# Designing a minibinder against VacJ

The target is bacterial VacJ, possibly a single domain of it: MLNRAVLIVRFKQPFVEWVNAADPAPAHTITVADLNDDSSAFLLEVEDESDLDGWLALNGNTLFEEILNDWYTDPGLWPPDRSLAMFRDWCSFELHTVVIDTGSSVLEDDEDEGTL

The starting design is a 68-residue minibinder: QIDRENLSLEEYIEALIEIAERHYKIFGPRAIERLVRPILMAIFKGDPEKFKEAEKILKKLIKKKRKQ

Folding the sequences together gives this model.
């Protein structure tokens, strides 16, 4: 069992509407179901569900901006209000505190070098 | 048209991603994936197994780009 919790972030309709509004390819409208087909998971150093609100108060703005940057890298395209309240309005959160690594290899970062 | 015997599917998809990134500089990895996926659907319209393979490769390559 890992010494981390997993936060699942899913997108609500306002987020999906924002993604679609900036898309130059009009033949391709994404739905809420499409966007949430493979939701993002984030490893947090929290012990239980009661810690999530505090973690979001400290880290939520940064996390929201990272999520927005996954779609569009120009901050001029982002919603100007990026408060935690806005984050909660655009996304939903699910925290899981029992996380089990079933792998035998070392857990690696996105800096995989190919020799491992 | 890419010759599959001389260019791997992964190399082909990397090229599509690179082209999209050069034309849409403000698009993040998720937006690039959304642009490329329909192109792969069109290319492999009659070959659902090849499309599934291509989609898996696309997701892998995009995941690498989302890591900073």
């Amino acid at each position: 069992m890992l010494n981390r919790a997993v936060l699942i972030v899913r997108f609500k309709q306002p987020f999906v509407e924002w993604v679609n509004a900036a898309d130059p390819a009009p033949a391709h409208t994404i739905t809420v179901a499409d966007l949430n087909d493979d939701s993002s998971a984030f490893l947090l150093e929290v012990e239980d569900e009661s810690d999530l609100d505090g973690w979001l108060a400290l880290n939520g703005n940064t996390l929201f901006e990272e999520i927005l940057n996954d779609w569009y890298t120009d901050p001029g395209l982002w919603p100007p209000d990026r408060s935690l309240a806005m984050f909660r309005d655009w996304c939903s959160f699910e925290l899981h505190t029992v996380v089990i690594d079933t792998g035998s290899s070392v857990l690696e970062d996105d800096e995989d070098e190919g020799t491992l | 048209q890419i010759d599959r015997e001389n260019l791997s599917l992964e190399e082909y998809i990397e090229a599509l991603i690179e082209i999209a990134e050069r034309h849409y500089k403000i698009f993040g990895p998720r937006a690039i994936e959304r642009l490329v996926r329909p192109i792969l659907m069109a290319i492999f319209k009659g070959d659902p197994e090849k499309f599934k393979e291509a989609e898996k490769i696309l997701k892998k390559l995009i995941k690498k780009k989302r890591k900073q």

The site combines target loop residues such as Pro24, Ala25, His28, Ile30, Tyr72 and Thr73 with helical residues such as Asp34, Asp70 and Trp71. It is rich in aspartates but also offers nonpolar surface. The binder faces it with a loop spanning residues 24 to 28, the following helix 2 and part of helix 3.

All structures here, and all gains or losses in binding, are computed rather than measured. Mutations are always in the binder, and each design is built on and compared with the best design so far.

## 1. Phe27 to Ile, Arg34 to Glu, Pro38 to Leu, Arg66 to His

Phe27 rests against target Pro24 and Tyr72, and Arg34 against target Ile30 and Trp71. Pro38 has no stable contact, while Arg66 forms a salt bridge with target Asp70 and a hydrogen bond with target Ser40. What happens when all four change?

Prediction: The design is expected to be a weaker binder. It cannot be placed reliably on the target, so contacts cannot explain the loss, though removing positive charge near an acidic site may contribute. The starting design stays.

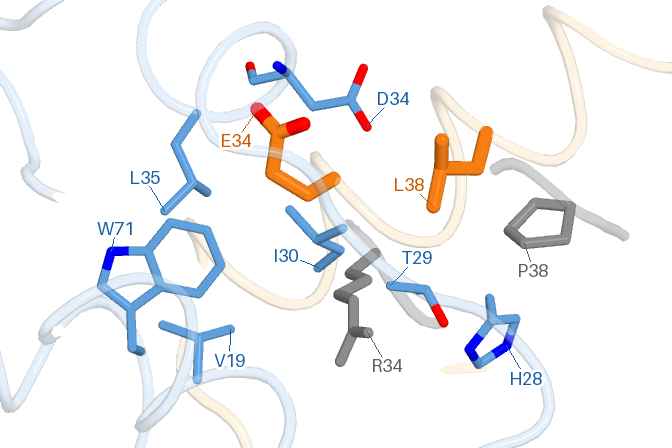
Arg34 to Glu and Pro38 to Leu, with old side chains in gray, new ones in orange and target residues, including Ile30 and Trp71, in blue. The close-ups each come from a single predicted structure, whose polar contacts are dashed; the discussion ignores those that don't recur across predictions.

## 2. Arg34 to Met

Arg34, in helix 2, lies against target Ile30 and Trp71. How does uncharged methionine compare?

Prediction: Predicted affinity is essentially unchanged. Methionine touches the same residues, suggesting that this packing does not need a positive charge. The mutation is not kept.

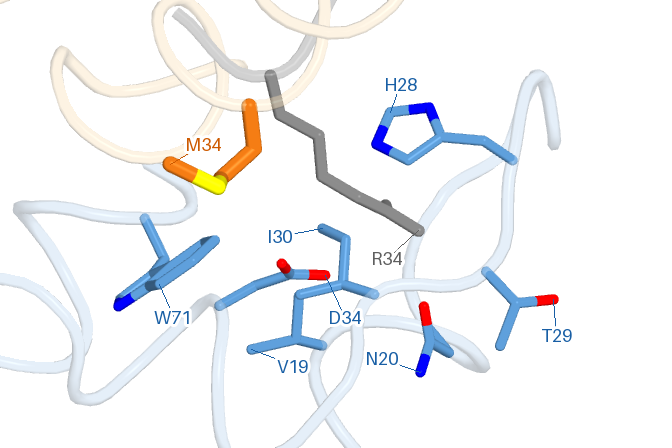
Arg34 to Met, with target Ile30, Asp34 and Trp71.

## 3. Ile26 to Thr, Arg34 to Gln, Pro38 to Phe, Ala54 to Gly

Loop residue Ile26 hydrogen-bonds through its backbone to target Thr73 and touches target Asp74 and Leu77. Arg34 meets target Ile30 and Trp71, while Pro38 (helix 2) and Ala54 (helix 3) have no lasting contacts. How does this combination fare?

Prediction: Predicted binding is stronger, and all four mutations carry forward. Thr26 keeps the backbone bonds but leaves target Leu77, Gln34 packs as arginine does, and Phe38 reaches target His28. The new contact, or removing a proline from a helix, may help, but no mutation can be credited alone.

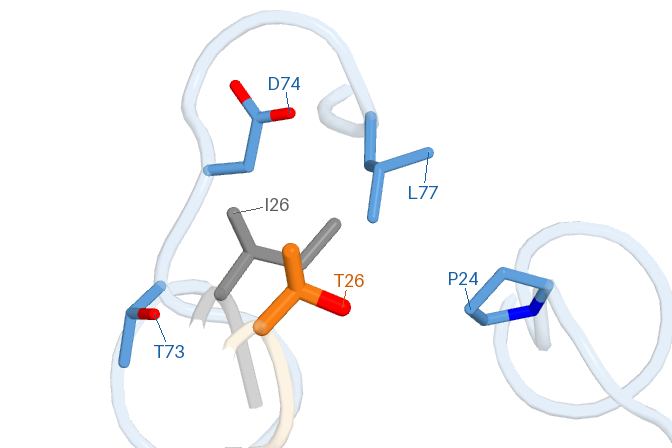
Ile26 to Thr, with target Thr73, Asp74 and Leu77.

## 4. Lys67 to Ala

Lys67, near the binder's C-terminus, leans on target Asp110. What does shortening it do?

Prediction: Affinity is expected to stay about the same. Alanine only grazes target Asp110 and Glu111, so this peripheral contact probably contributes little. Lys67 stays.

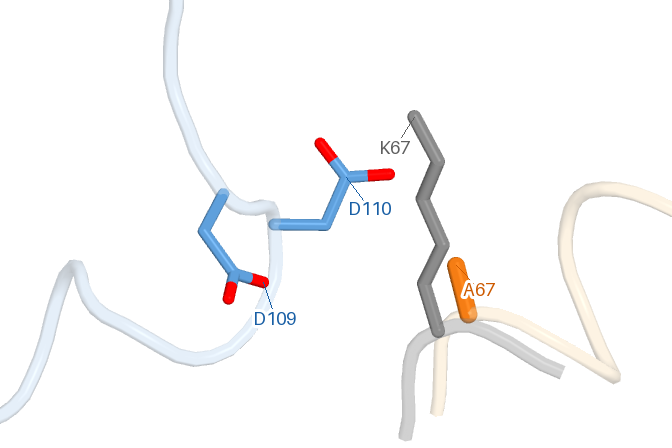
Lys67 to Ala, with target Asp109 and Asp110.

## 5. Gly28 to Glu, Gln34 to Met, Leu35 to Ser, Lys67 to Tyr

Gly28 shares a backbone hydrogen bond with target Trp71. Gln34 touches target Ile30 and Trp71, Leu35 target His28, and Lys67 target Asp110. What follows from replacing them?

Prediction: Predicted affinity decreases sharply, and the design is dropped. The binder shifts, Glu28 trades the bond to target Trp71 for contacts with target Tyr72 and Thr73, and Thr26 loses its hold on target Thr73 and Asp74. Ser35 loses contact too, while Met34 and Tyr67 still pack. The disturbed loop is a plausible cause.

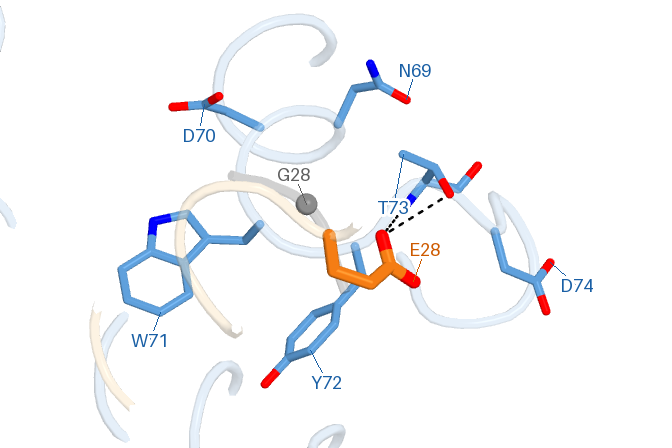
Gly28 to Glu, with target Trp71, Tyr72, Thr73 and Asp74.

## 6. Gly28 to Glu

Gly28 sits just before helix 2, bonded to the backbone of target Trp71. What does glutamate do here on its own?

Prediction: This mutation is expected to reduce affinity greatly. Again the binder shifts, and Glu28 hydrogen-bonds to target Thr73 while the original backbone bonds at positions 26 and 28 disappear. The new bonds apparently cannot replace that close backbone pairing. Glycine stays.

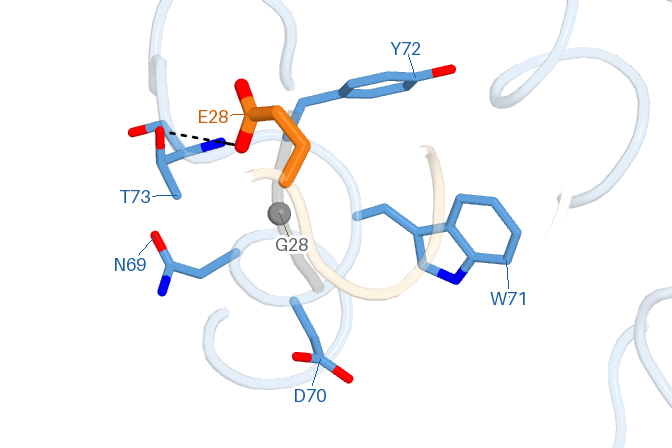
Gly28 to Glu, with target Asp70, Trp71, Tyr72 and Thr73.

## 7. Phe27 to Tyr, Arg30 to Gly, Glu55 to Gln, Arg66 to Asn

Phe27 touches target Pro24 and Tyr72. Arg30, early in helix 2, lies along target Asp70 and Trp71 and hydrogen-bonds to the backbones of target Leu35 and Asp70. Glu55 has no stable partner, and Arg66 pairs with target Asp70. What is the net effect?

Prediction: Predicted binding is weaker, so nothing is kept. Tyr27 gains hydrogen bonds to target Asp23 and Ala25, and Gln55 to target Asp37. These may be outweighed by the lost packing at position 30, the lost contact of residue 27 with target Pro24, or the broken salt bridge at 66.

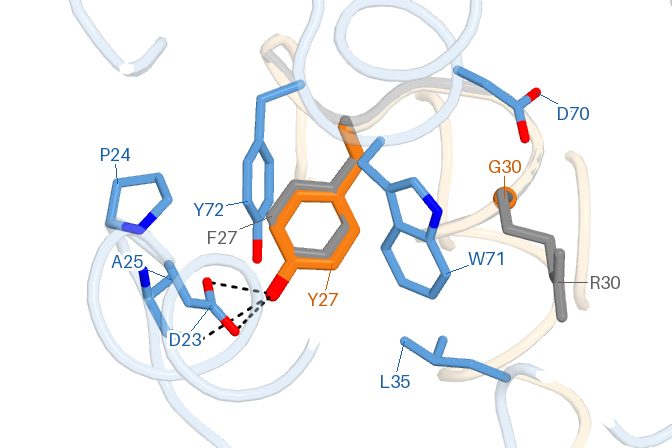
Phe27 to Tyr and Arg30 to Gly, with target Asp23, Pro24, Asp70 and Trp71.

## 8. Phe38 to Val

Phe38 rests on target His28. How does a smaller nonpolar side chain perform?

Prediction: The design is expected to bind about equally well. Valine still reaches target His28, so an aromatic ring seems unnecessary. Phe38 remains.

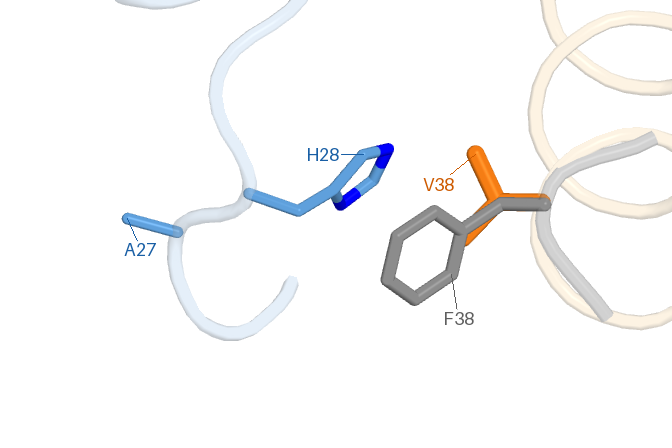
Phe38 to Val, with target Ala27 and His28.

## 9. Tyr24 to Arg, Phe27 to His, Pro29 to Asp, Phe38 to Leu

Tyr24 contacts target Ala25, Phe27 target Pro24 and Tyr72, Pro29 target Asp70, and Phe38 target His28. What comes of this mostly polar set?

Prediction: The mutations are expected to reduce affinity and are discarded. Arg24 forms a salt bridge with target Asp23, His27 hydrogen-bonds to it, and Asp29 makes a backbone bond to target Asp70. Leu38 merely brushes target Thr29. Each position gives up some earlier packing, which the polar contacts may not repay.

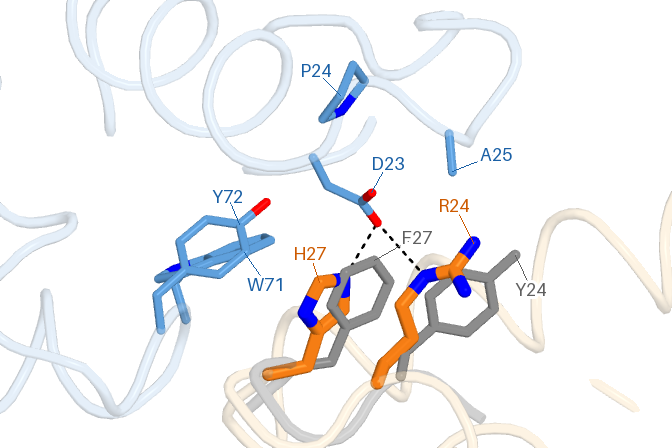
Phe27 to His and Tyr24 to Arg, with target Asp23, Pro24, Ala25 and Tyr72.

## 10. Phe27 to Leu, Arg30 to Val

Phe27 sits against target Pro24 and Tyr72, while Arg30 covers target Asp70 and Trp71 and reaches the backbone of target Leu35. How do aliphatic replacements compare?

Prediction: Predicted affinity decreases, and neither is kept. Both residues retain their packing partners, but the bond to target Leu35 is gone. Short, branched valine may fit less well and is a poorer helix former, though leucine could share the blame.

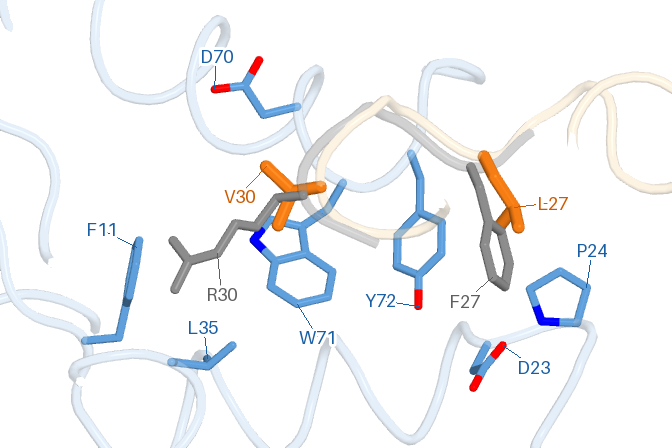
Arg30 to Val and Phe27 to Leu, with target Pro24, Leu35, Trp71 and Tyr72.

## 11. Lys25 to Arg, Arg30 to Lys

Loop residue Lys25 skims target Thr73, and Arg30 bonds to the backbone of target Leu35 while lying on target Asp70 and Trp71. What does exchanging these basic residues do?

Prediction: Predicted binding is little changed, and the exchange is not adopted. Arg25 remains marginal. Lys30 keeps the packing and the backbone bond to target Asp70 but lacks the bond to target Leu35, suggesting that length and positive charge matter more than that lost bond.

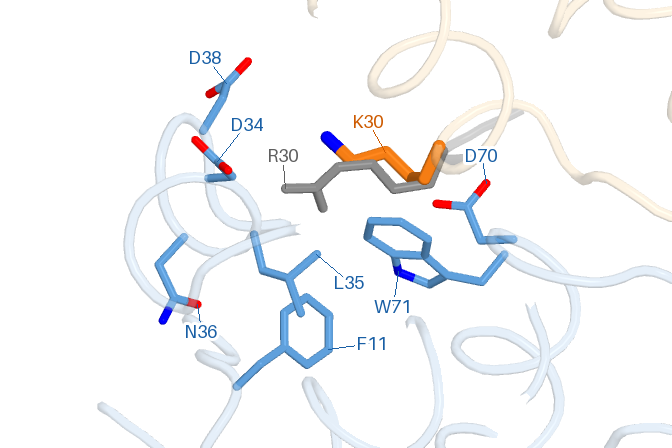
Arg30 to Lys, with target Leu35, Asp70 and Trp71.

## 12. Lys25 to Thr, Arg30 to Ile, Leu35 to Phe, Lys59 to Phe

Lys25 hardly meets target Thr73, Arg30 lies along target Asp70 and Trp71, and Leu35 touches target His28. Lys59, in helix 3, forms a salt bridge with target Asp37. Where do these mutations lead?

Prediction: This design is expected to be a weaker binder and is set aside. Thr25 stays marginal, Ile30 packs without bonding to target Leu35, and neither phenylalanine finds a lasting contact. Losing positive charge opposite an acidic surface may be part of the cost.

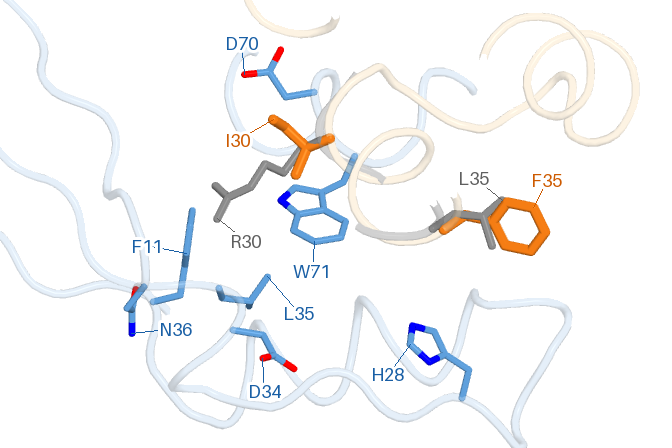
Arg30 to Ile and Leu35 to Phe, with target His28, Asp70 and Trp71.

## 13. Ser8 to Thr, Arg30 to Lys, Ala31 to Ser, Phe38 to Ala

Loop residue Ser8 has no regular target contact. In helix 2, Arg30 touches target Asp70 and Trp71, Ala31 target Trp71 and Tyr72, and Phe38 target His28. How does the interface respond?

Prediction: Predicted affinity holds roughly steady, and nothing carries forward. Thr8 stays out of contact, Lys30 and Ala38 preserve the packing, and Ser31 trades contact with target Tyr72 for a hydrogen bond to the backbone of target Trp71. The contacts that matter seem to survive.

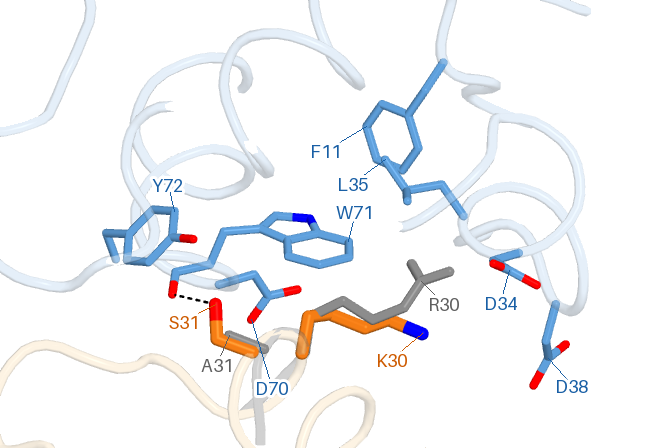
Arg30 to Lys and Ala31 to Ser, with target Asp70, Trp71 and Tyr72.

## 14. Tyr24 to Asn, Phe27 to Ile, Arg30 to Lys, Glu55 to Lys

Tyr24 rests on target Ala25, Phe27 on target Pro24 and Tyr72, and Arg30 on target Asp70 and Trp71. Glu55 has no consistent partner. What do these replacements bring?

Prediction: Weaker binding is predicted, so the best design so far stands. Asn24 and Ile27 only graze the target, Lys30 still packs, and Lys55 finds no partner. Because Lys30 is tolerated in other designs, the loosened loop packing is the likelier cause.

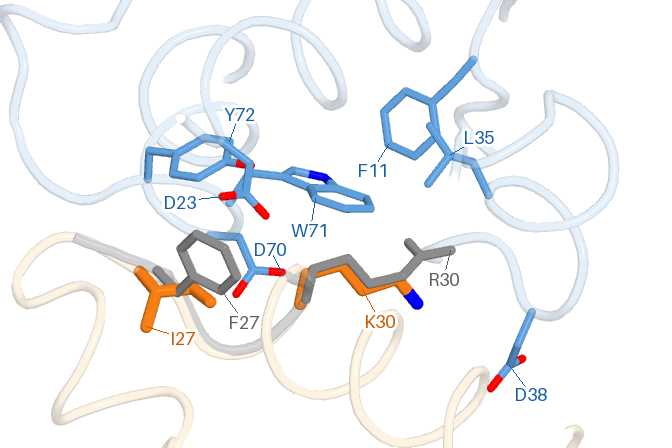
Arg30 to Lys and Phe27 to Ile, with target Asp70, Trp71 and Tyr72.

## 15. Phe27 to Met

Phe27 contacts target Pro24 and Tyr72. What happens when its ring becomes a flexible, unbranched chain?

Prediction: The mutation is expected to enhance affinity and is kept. Met27 holds target Pro24 but leaves target Tyr72, while Tyr24 gains contact with target Pro24 and Thr26 with target Leu77. Methionine may let the loop settle more closely while keeping this position nonpolar.

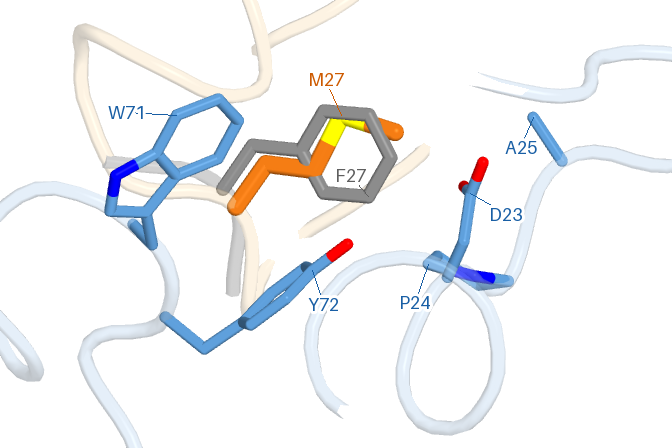
Phe27 to Met, with target Pro24, Ala25 and Tyr72.

## 16. Gly28 to Met

Gly28 pairs with the backbone of target Trp71. How does an uncharged, flexible side chain fare here?

Prediction: Predicted binding is far weaker, and no reliable bound arrangement emerges. Since glutamate is also very costly, this position probably needs glycine's small size or backbone freedom. Gly28 is retained.

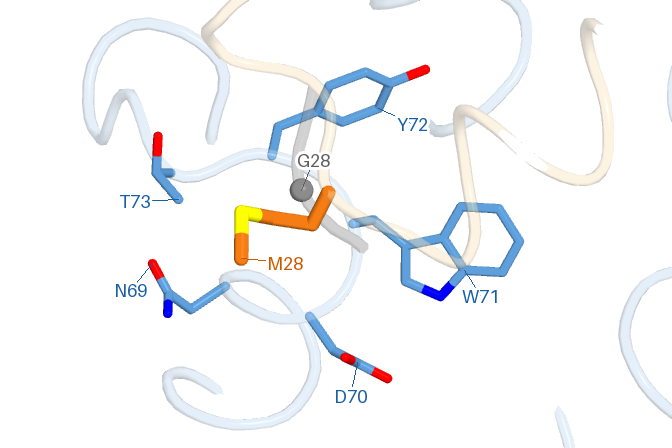
Gly28 to Met, with target Trp71, Tyr72 and Thr73.

## 17. Ile19 to Asp, Leu35 to Tyr

Ile19, in helix 1, has no persistent target contact. Leu35, in helix 2, touches target Ala25 in the best design so far. What does this pair do?

Prediction: Predicted affinity increases greatly, and both mutations are kept. Tyr35 still meets target Ala25, and Asp19 makes no stable contact. Nearby, Gln34 gains contact with target Asp34 and Phe38 with target Ile30, while Arg30 moves its hydrogen bond from the backbone of target Leu35 to that of target Asp34. Helix 2 may sit more snugly, but the contacts do not reveal which mutation is responsible.

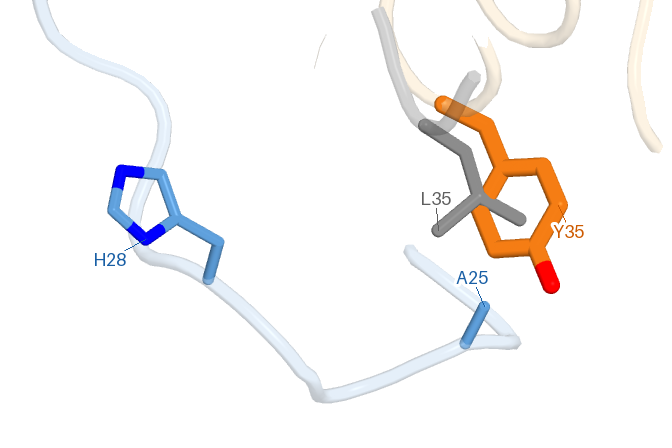
Leu35 to Tyr, with target Ala25 and His28.

## What VacJ wants from a binder

Design 17 is the best overall and is expected to be a far stronger binder than the start: QIDRENLSLEEYIEALIEDAERHYKTMGPRAIEQYVRFILMAIFKGDPEKFKEGEKILKKLIKKKRKQ

It carries Ile19 to Asp, Ile26 to Thr, Phe27 to Met, Arg34 to Gln, Leu35 to Tyr, Pro38 to Phe and Ala54 to Gly.

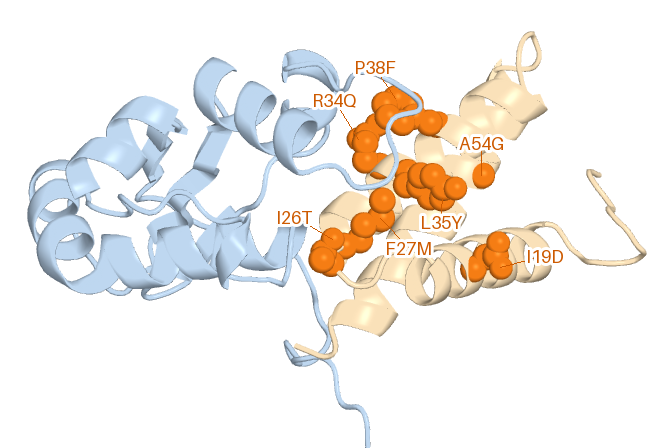
The final complex, with the target in pale blue, the binder in pale orange and side chains that differ from the start as orange spheres.

The predictions favor a binder whose backbone at positions 26, 28 and 30 hydrogen-bonds to target Thr73, Trp71 and Asp70, respectively, with glycine at 28. Beside this pairing, they favor packing against target Pro24 and Ala25, supplied by Tyr24, Met27 and Tyr35. Methionine outperforms phenylalanine at 27, whereas Tyr35 is tested only together with Asp19.

Binder position 30 appears to suit a long, basic side chain, arginine or lysine, lying along target Asp70 and Trp71. Position 31 accepts small alanine or serine, 34 accepts arginine, methionine or glutamine, and 38 tolerates nonpolar residues of varied size. In the final model, Arg37, Lys59 and Arg66 add salt bridges to target Asp34, Asp38 and Asp70, respectively.

The predictions argue most strongly against replacing Gly28. Less certainly, because these mutations come in groups, they disfavor polar or branched aliphatic residues at 27, glycine, valine or isoleucine at 30, and stripping several positive charges from the face that meets this acidic site.